User: A lone tyrosine marks this site, in a helix near the C-terminus of the target, the acyl-coenzyme A thioesterase THEM4 from Acidobacteriota. The binder is a 63-residue minibinder.

Target: MATKTPARRRHAHGHDTHKIKMPKNTCFGCGKDNPDGMKLKFFIDEEQQQTVCHFRLTQKYQGPPGHAHGGIIATILDEAMGKVNKLRHVIALTKTMNVEYLKPVPLKQRLTAVGYEKSVEGRKHLNAAEIRNEAGEVLARCEGLFIAVDAEAMFKKYVR

Starting binder: QYSSSMTDLEFMAKLLRKALKRAKKKNPKAARKNKDGKMSRDDVLAAMPPEELRIVKWLLDGQ

The predicted pose of the binder on its target:
């Protein structure tokens, strides 16, 4: 729209509107800009209605010897479920989670986290996730209730 | 625990604040008339780079 700025000289606006970087993402689970974070990369599969992350855990995520800490497992599951909300084009906040730790989750092995939707009713999104090993065995799973944010109400905080 | 979704909310808020600043620069008269520090929806959206606009519209189209 109304770009103006005729000044081709080095002034306040010049050529840099395109170069304004997106805000940093410092989320512990998926943030690219958190040097101490897990940097999980989720793939959103709209056809299968799933979120998928292939990953390995380094030694720094250890709980029991050779295996992941339960809190780290919960973080991965929460991220997998939260990315499911993007399939509905909503931002939703975790209200509750119920985690089942079925088998030890090993460090340094290839693992897959999968998230999917169970149901949606109004602003309530019930999602689930699993962590699987290469053989397809479910090592941990979770069910979580998410509450969708009213995006229109949020938008109106800044505009008419 | 809201870590992932709160980051998305903060990200959207930053995009909107930046867009509001740009809209005020583009139309200073409207900015002075609007004592609440807000601009029209159309002015704010029009001030967004295409990538940011796509993100905001994507979220607004959600259920």
């Amino acid at each position: 729209m109304a770009t103006k700025t005729p000044a081709r000289r080095r002034h306040a606006h010049g050529h840099d509107t395109h170069k304004i970087k997106m805000p940093k993402n410092t989320c512990f689970g998926c943030g690219k800009d958190n040097p101490d974070g897990m940097k999980l990369k989720f793939f959103i599969d709209e056809e299968q209605q799933q979120t998928v992350c292939h990953f390995r855990l380094t030694q720094k995520y250890q709980g029991p010897p050779g295996h992941a800490h339960g809190g780290i497992i919960a973080t991965i599951l929460d991220e997998a479920m939260g990315k499911v909300n993007k399939l509905r084009h909503v931002i939703a906040l975790t209200k509750t989670m119920n985690v089942e730790y079925l088998k030890p989750v090993p460090l340094k092995q290839r693992l897959t986290a999968v998230g999917y939707e169970k149901s949606v009713e109004g602003r309530k999104h019930l999602n689930a996730a699993e962590i699987r090993n290469e053989a397809g065995e479910v090592l941990a799973r979770c069910e979580g209730l998410f509450i969708a944010v009213d995006a229109e109400a949020m938008f109106k905080k800044y505009v008419r | 625990q809201y870590s992932s979704s709160m980051t998305d909310l903060e990200f959207m808020a930053k995009l909107l604040r930046k867009a509001l600043k740009r809209a005020k620069k583009k139309n200073p008269k409207a900015a002075r008339k609007n004592k609440d520090g807000k601009m029209s929806r159309d002015d704010v959206l029009a001030a967004m780079p295409p990538e940011e606009l796509r993100i905001v519209k994507w979220l607004l189209d959600g259920q």

Advisor: All the structures and binding outcomes here come from computation, and none is measured. The starting binder has no reliable pose, so its contacts are unknown.

User: Is binding worse or better with S4N and L9I in the binder's helix 1, plus Q63E at its tail?

Advisor: Worse, by prediction. The placement stays uncertain, so contacts offer no explanation.

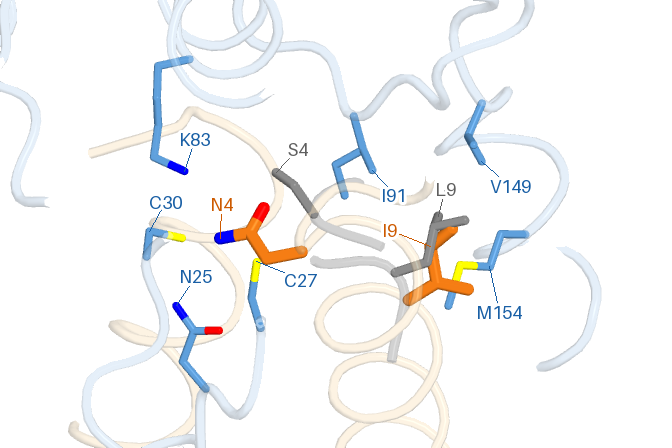
S4N and L9I near target Asn25, Cys27, Val149 and Met154, with old side chains gray, new ones orange and target residues blue. In every panel, a dashed line is a polar contact in that particular model; the text follows the consensus of the predictions, so the two can differ.

User: What happens with Y2E and L9A, both in helix 1?

Advisor: Predicted binding deteriorates. Two large side chains give up hydrophobic surface, but without a settled pose that explanation is a guess.

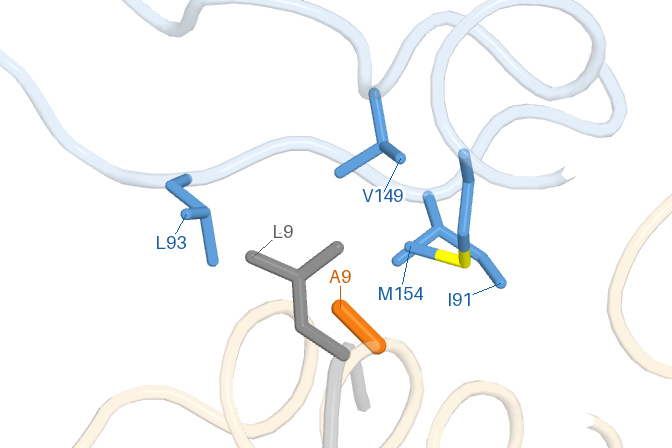
L9A with target Ile91, Leu93, Val149 and Met154.

User: How does a variant with S4H and K25E in helix 1, and M39K in a loop, compare?

Advisor: It is expected to bind more weakly than the start, and again finds no definite position.

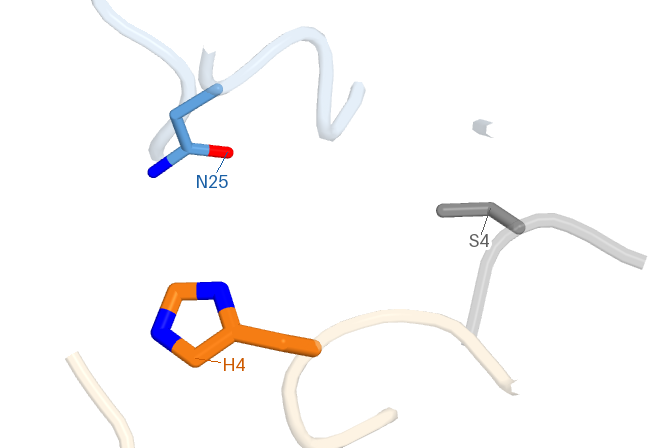
S4H near target Asn25, with the old binder laid onto the new pose.

User: Do L20E in helix 1 and V44L and A46F in helix 3 gain or lose affinity?

Advisor: They lose it in the model. No trustworthy interface emerges to show why.

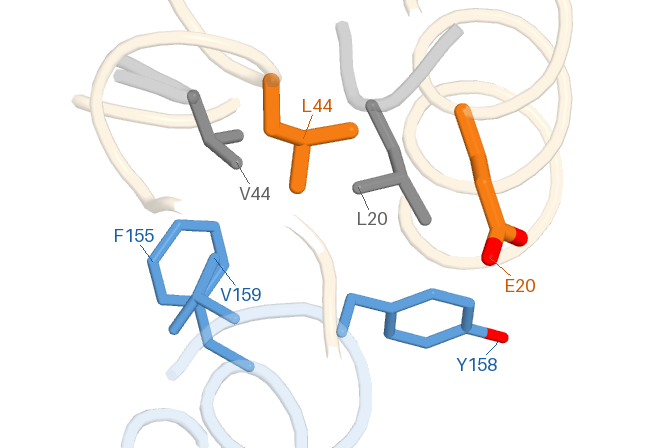
V44L and L20E with target Phe155, Tyr158 and Val159.

User: How would you rate S5Q and K18L in helix 1, with D36E in a loop?

Advisor: Harmful, the prediction suggests, with the docking still unresolved. The start remains the current lead.

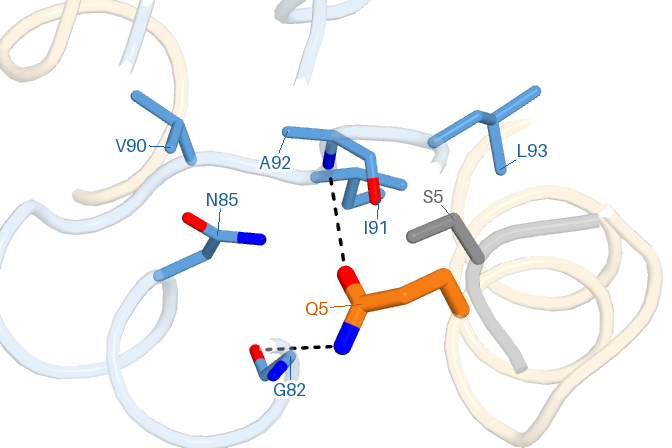
S5Q with target Ile91, Ala92 and Leu93.

User: Is binding worse or better with M12L in helix 1, L59Y in helix 4 and Q63R at the tail?

Advisor: It is predicted to be better, and this becomes the current lead, now with a defined pose. Leu12 rests against target Met154. Tyr59 hydrogen-bonds to target His15 and lies against it, His89 and Ile91. Arg63 makes a backbone-to-backbone hydrogen bond with target Arg88. These separate anchors may settle the binder, though none can be credited alone.

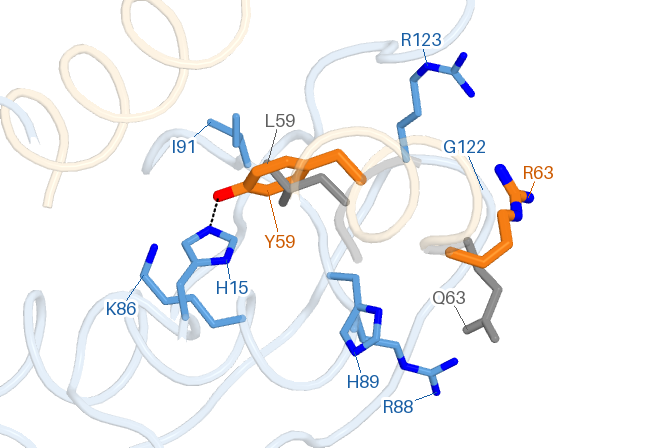
L59Y and Q63R with target His15, Arg88, His89 and Ile91.

User: What happens with K38Q and R54Q? The binder's loop residue Lys38 hydrogen-bonds to the backbone of target Lys156 and lies along Lys157, Tyr158 and Val159. Arg54, in helix 4, bonds to the backbone of target Asp16.

Advisor: Predicted binding deteriorates sharply, and the pose becomes unreliable. Glutamine is shorter and uncharged, so it may fail to maintain either backbone link.

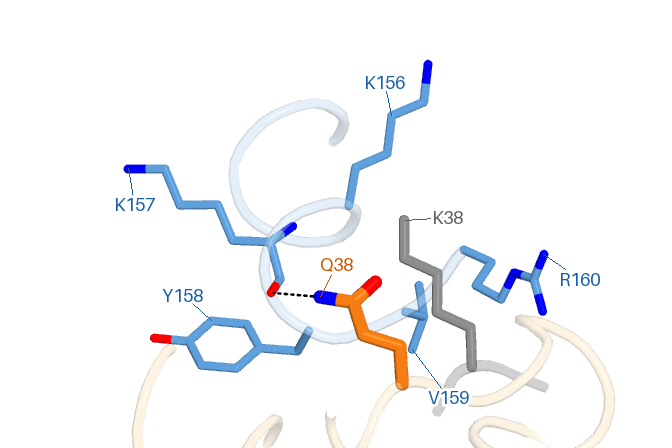
K38Q with target Lys156 through Arg160.

User: How does R17N, K38L and R41Y compare? Besides those Lys38 contacts, Arg17 in helix 1 leans on target Tyr158, while Arg41 in helix 3 salt-bridges to target Glu152 and touches Phe155.

Advisor: Modelled binding is far weaker than the current lead's, again without a clear pose. All three positive side chains face the target's C-terminal stretch, and removing them together probably loosens that hold.

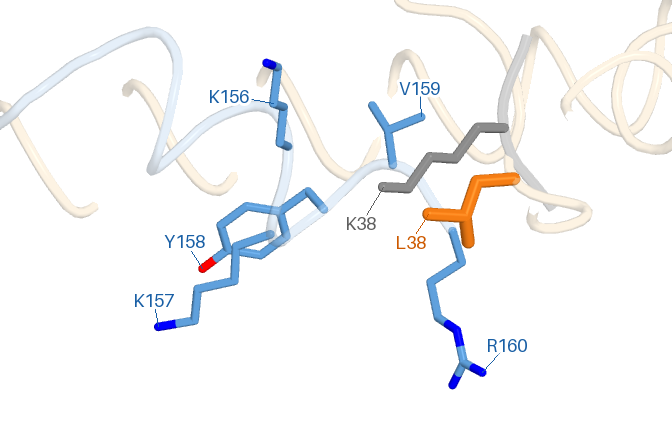
K38L with target Lys156 through Arg160.

User: Do K18R in helix 1 and A30E in helix 2 gain or lose affinity? Neither old residue touches the target consistently.

Advisor: A gain is predicted, making this the current lead. Arg18 has no lasting contact, Glu30 only grazes target Arg160, and binder Asp36 loses its salt bridge to that arginine. The contacts don't explain the gain.

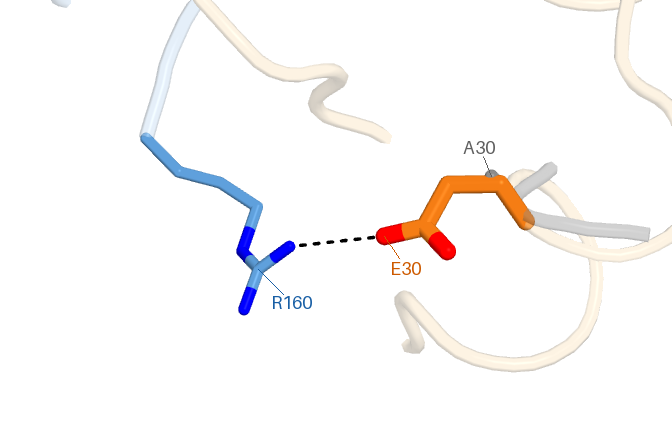
A30E with target Arg160.

User: How would you rate R41A with R63E? Arg41 still meets target Glu152 and Phe155. Arg63 holds the backbone of target Arg88 and sits against its like-charged side chain.

Advisor: Most likely harmful, by prediction. Glu63 keeps the backbone bond and adds a salt bridge to Arg88. Ala41 touches Phe155 and Val159 but cannot pair with Glu152, and binder Val44 slips off Phe155. Those losses may outweigh the better charge match at the tail.

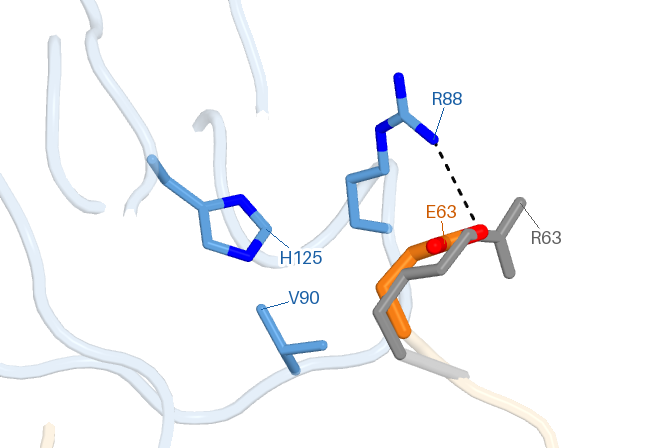
R63E with target Arg88, Val90 and His125.

User: Is binding worse or better with K24R and V44I? Lys24, in helix 1, has no lasting contact, and Val44 sits against target Phe155 and Val159.

Advisor: Better in the model, so both are carried forward. Ile44 keeps those partners and also reaches target Tyr158, while Arg24 makes no regular contact. The extra methyl group plausibly fills this hydrophobic patch, even though binder Lys38 lets go of target Lys156 and Lys157, and binder Trp58 leaves target Lys86.

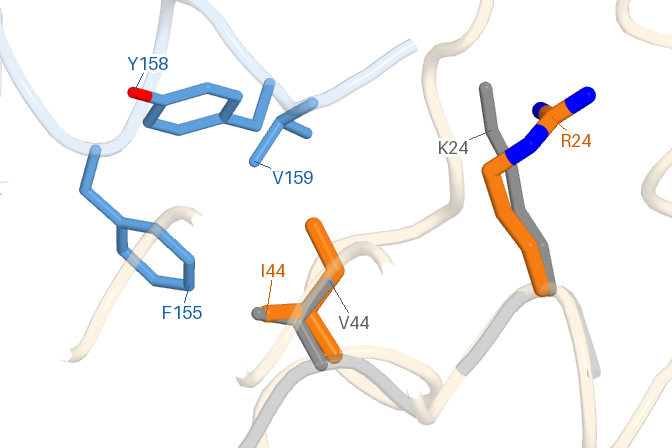
V44I and K24R, with target Phe155, Tyr158 and Val159.

User: What happens with L15I and E30R? Leu15, in helix 1, contacts target Ile20, and Glu30 now has no stable partner.

Advisor: Binding is expected to deteriorate. Ile15 still meets Ile20, and Arg30 finds no partner. Binder Gln1 gains contact with target Glu79, but Leu12 loses target Ile91. Branching close to the backbone may disturb how helix 1 sits.

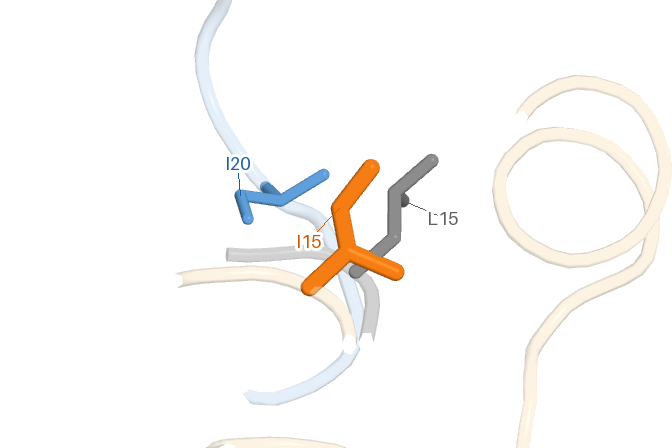
L15I with target Ile20.

User: How does L15V, M39V and Y59F compare? Leu15 meets target Ile20, Met39 pairs its backbone with target Tyr158 and Arg160, and Tyr59 rests on target Ile91.

Advisor: It binds far more weakly than the current lead in the prediction. All those contacts survive, though Leu12 again loses Ile91. Smaller, branched valines might pack the binder less well, but the contacts hardly account for so large a drop.

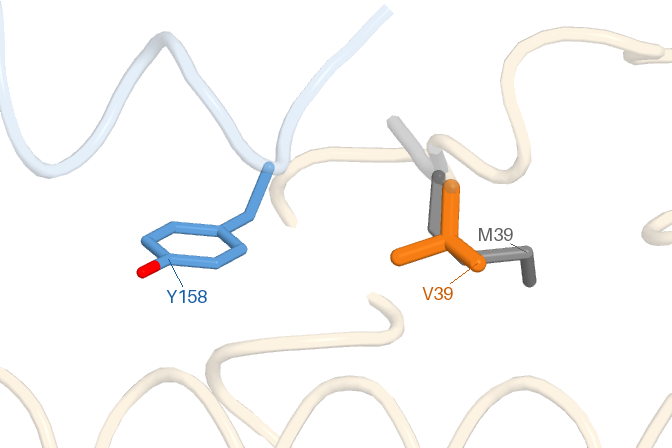
M39V with target Tyr158.

User: Do D43A and G62P gain or lose affinity? Asp43, in helix 3, has no regular contact, and Gly62, in the tail, brushes target Arg88, His89 and Val90.

Advisor: Computed affinity rises, and this is the new current lead. Ala43 has no partner either, and Pro62 brushes the same residues. Binder Arg63 now nestles against Arg88, and Gln1 hydrogen-bonds through its backbone to target Glu79. Proline may stiffen the tail and alanine may steady its helix, but their effects aren't separated.

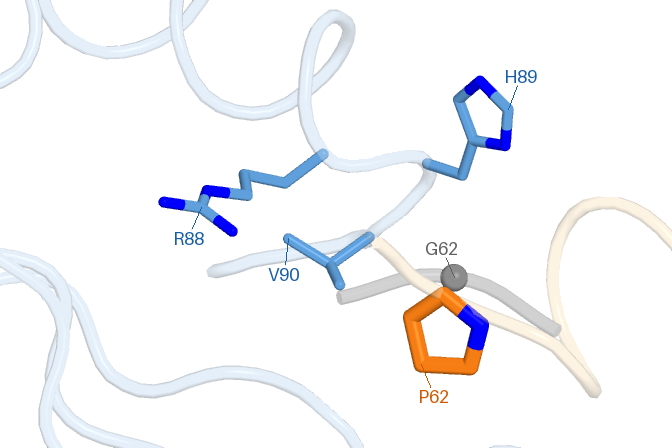
G62P with target Arg88, His89 and Val90.

User: How would you rate L45Y, P49G and P50R? Leu45, in helix 3, contacts target Phe155. The prolines, leading into helix 4, have no lasting contacts.

Advisor: Very harmful, according to the prediction. Tyr45 stays on Phe155, Gly49 skims target Ile20, and Arg50 reaches target His11. Binder Asp36 and Lys38 regain polar links, but Gln1 loses its bonds to target Asp78 and Glu79. Removing both prolines may loosen the turn, and tyrosine may crowd its neighbors.

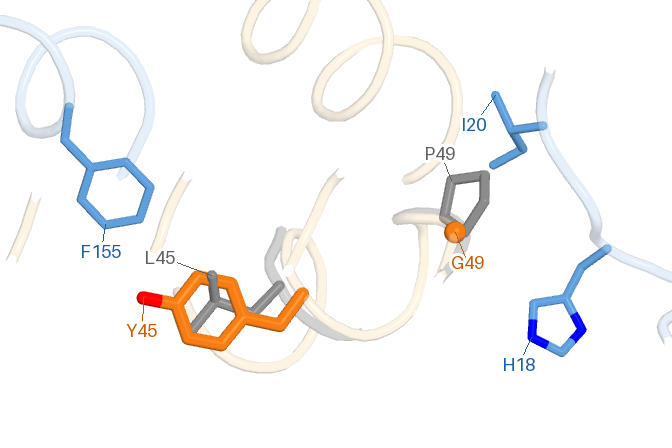
L45Y and P49G with target His18, Ile20 and Phe155, the old binder laid onto the new pose.

User: Is binding worse or better with S3Y and R63Q? Ser3, in helix 1, grazes target Cys27 and Phe28. Arg63 hydrogen-bonds to target Arg88 and lies against it and His89.

Advisor: Worse, as modelled. Gln63 preserves those contacts. Tyr3 spreads over target Met22, Pro23 and Asn25, bonding to Pro23 and Lys86, and binder Tyr2 finds new partners. However, Gln1 loses its bonds to Asp78 and Glu79, so the bulky ring may be displacing the N-terminus.

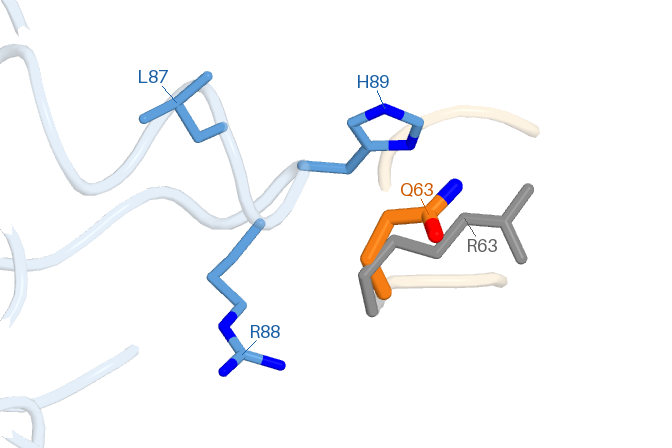
R63Q with target Leu87, Arg88 and His89.

User: What happens with Q1N, L15W and L16M? Gln1 bonds through its backbone to target Asp78 and Glu79 and touches Gly82. In helix 1, Leu15 meets target Ile20, and Leu16 meets Met154, Phe155 and Tyr158.

Advisor: Predicted binding deteriorates. Met16 keeps its partners, but Asn1 loses Glu79 and Trp15 moves to target Met22. Binder Thr7 leaves target Pro23, and Phe11 leaves Ile20, suggesting that tryptophan fits poorly here.

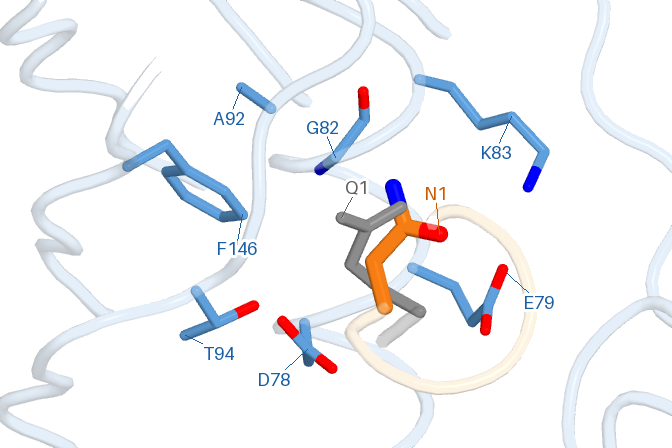
Q1N with target Asp78, Glu79 and Gly82.

User: How does A19G with L60A compare? Ala19, in helix 1, has no consistent contact, while Leu60, in helix 4, sits on target Ala151 and Phe155.

Advisor: It is predicted to bind far more weakly than the current lead. Neither new residue holds the target, and Gln1 loses its Asp78 bond, despite new contacts from binder Glu10 and Asp36. Alanine probably leaves a hydrophobic gap, and glycine may destabilize helix 1.

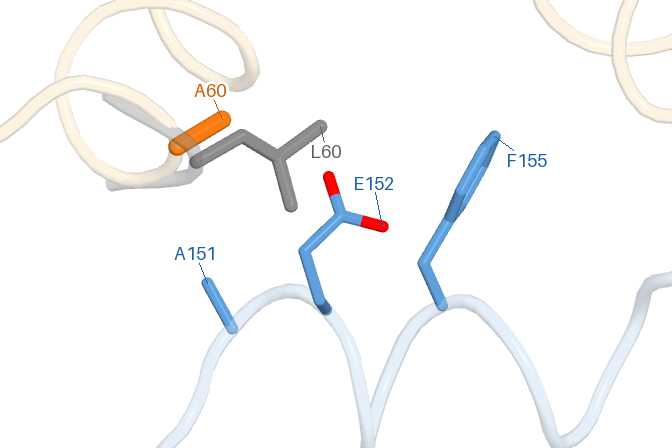
L60A with target Ala151, Glu152 and Phe155.

User: Which design is best overall, and what does this target want?

Advisor: The best carries M12L, K18R, K24R, A30E, D43A, V44I, L59Y, G62P and Q63R. Its predicted binding is far better than the start's, with a confidently modelled interface.

Final binder: QYSSSMTDLEFLAKLLRRALKRARKKNPKEARKNKDGKMSRDAILAAMPPEELRIVKWYLDPR

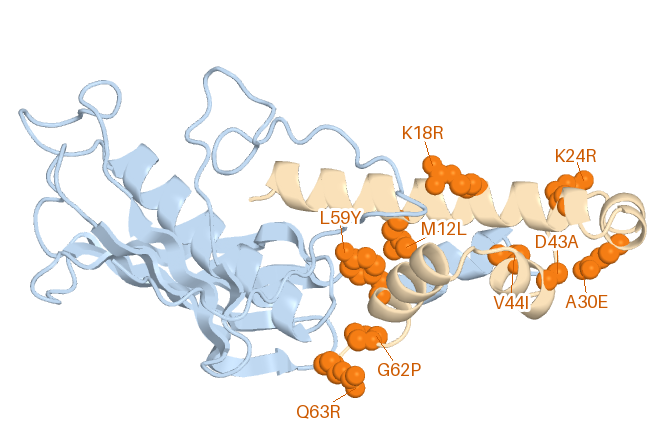
The final complex, with the target pale blue, the binder pale orange and side chains that differ from the start as orange spheres.

The predictions favor hydrophobic cover for target Met154, Phe155 and Tyr158, supplied by binder Leu12, Leu16, Ile44, Leu45 and Leu60. Binder Phe11 and Leu15 cover target Ile20, and Tyr59 lies on target Val90 and Ile91.

Around that core, they favor long, positive side chains at binder positions 17, 38 and 41, with Arg41 paired to target Glu152. Backbone hydrogen bonds secure the edges: binder Gln1 to target Asp78 and Glu79, Met39 to Tyr158 and Arg160, and Arg63, following a proline, to Arg88.

They disfavor variants that strip those positive charges, shrink Leu60, replace Leu15, remove the prolines at 49 and 50, or add bulk at position 3. Because every variant combines edits, these preferences are inferences from groups of changes.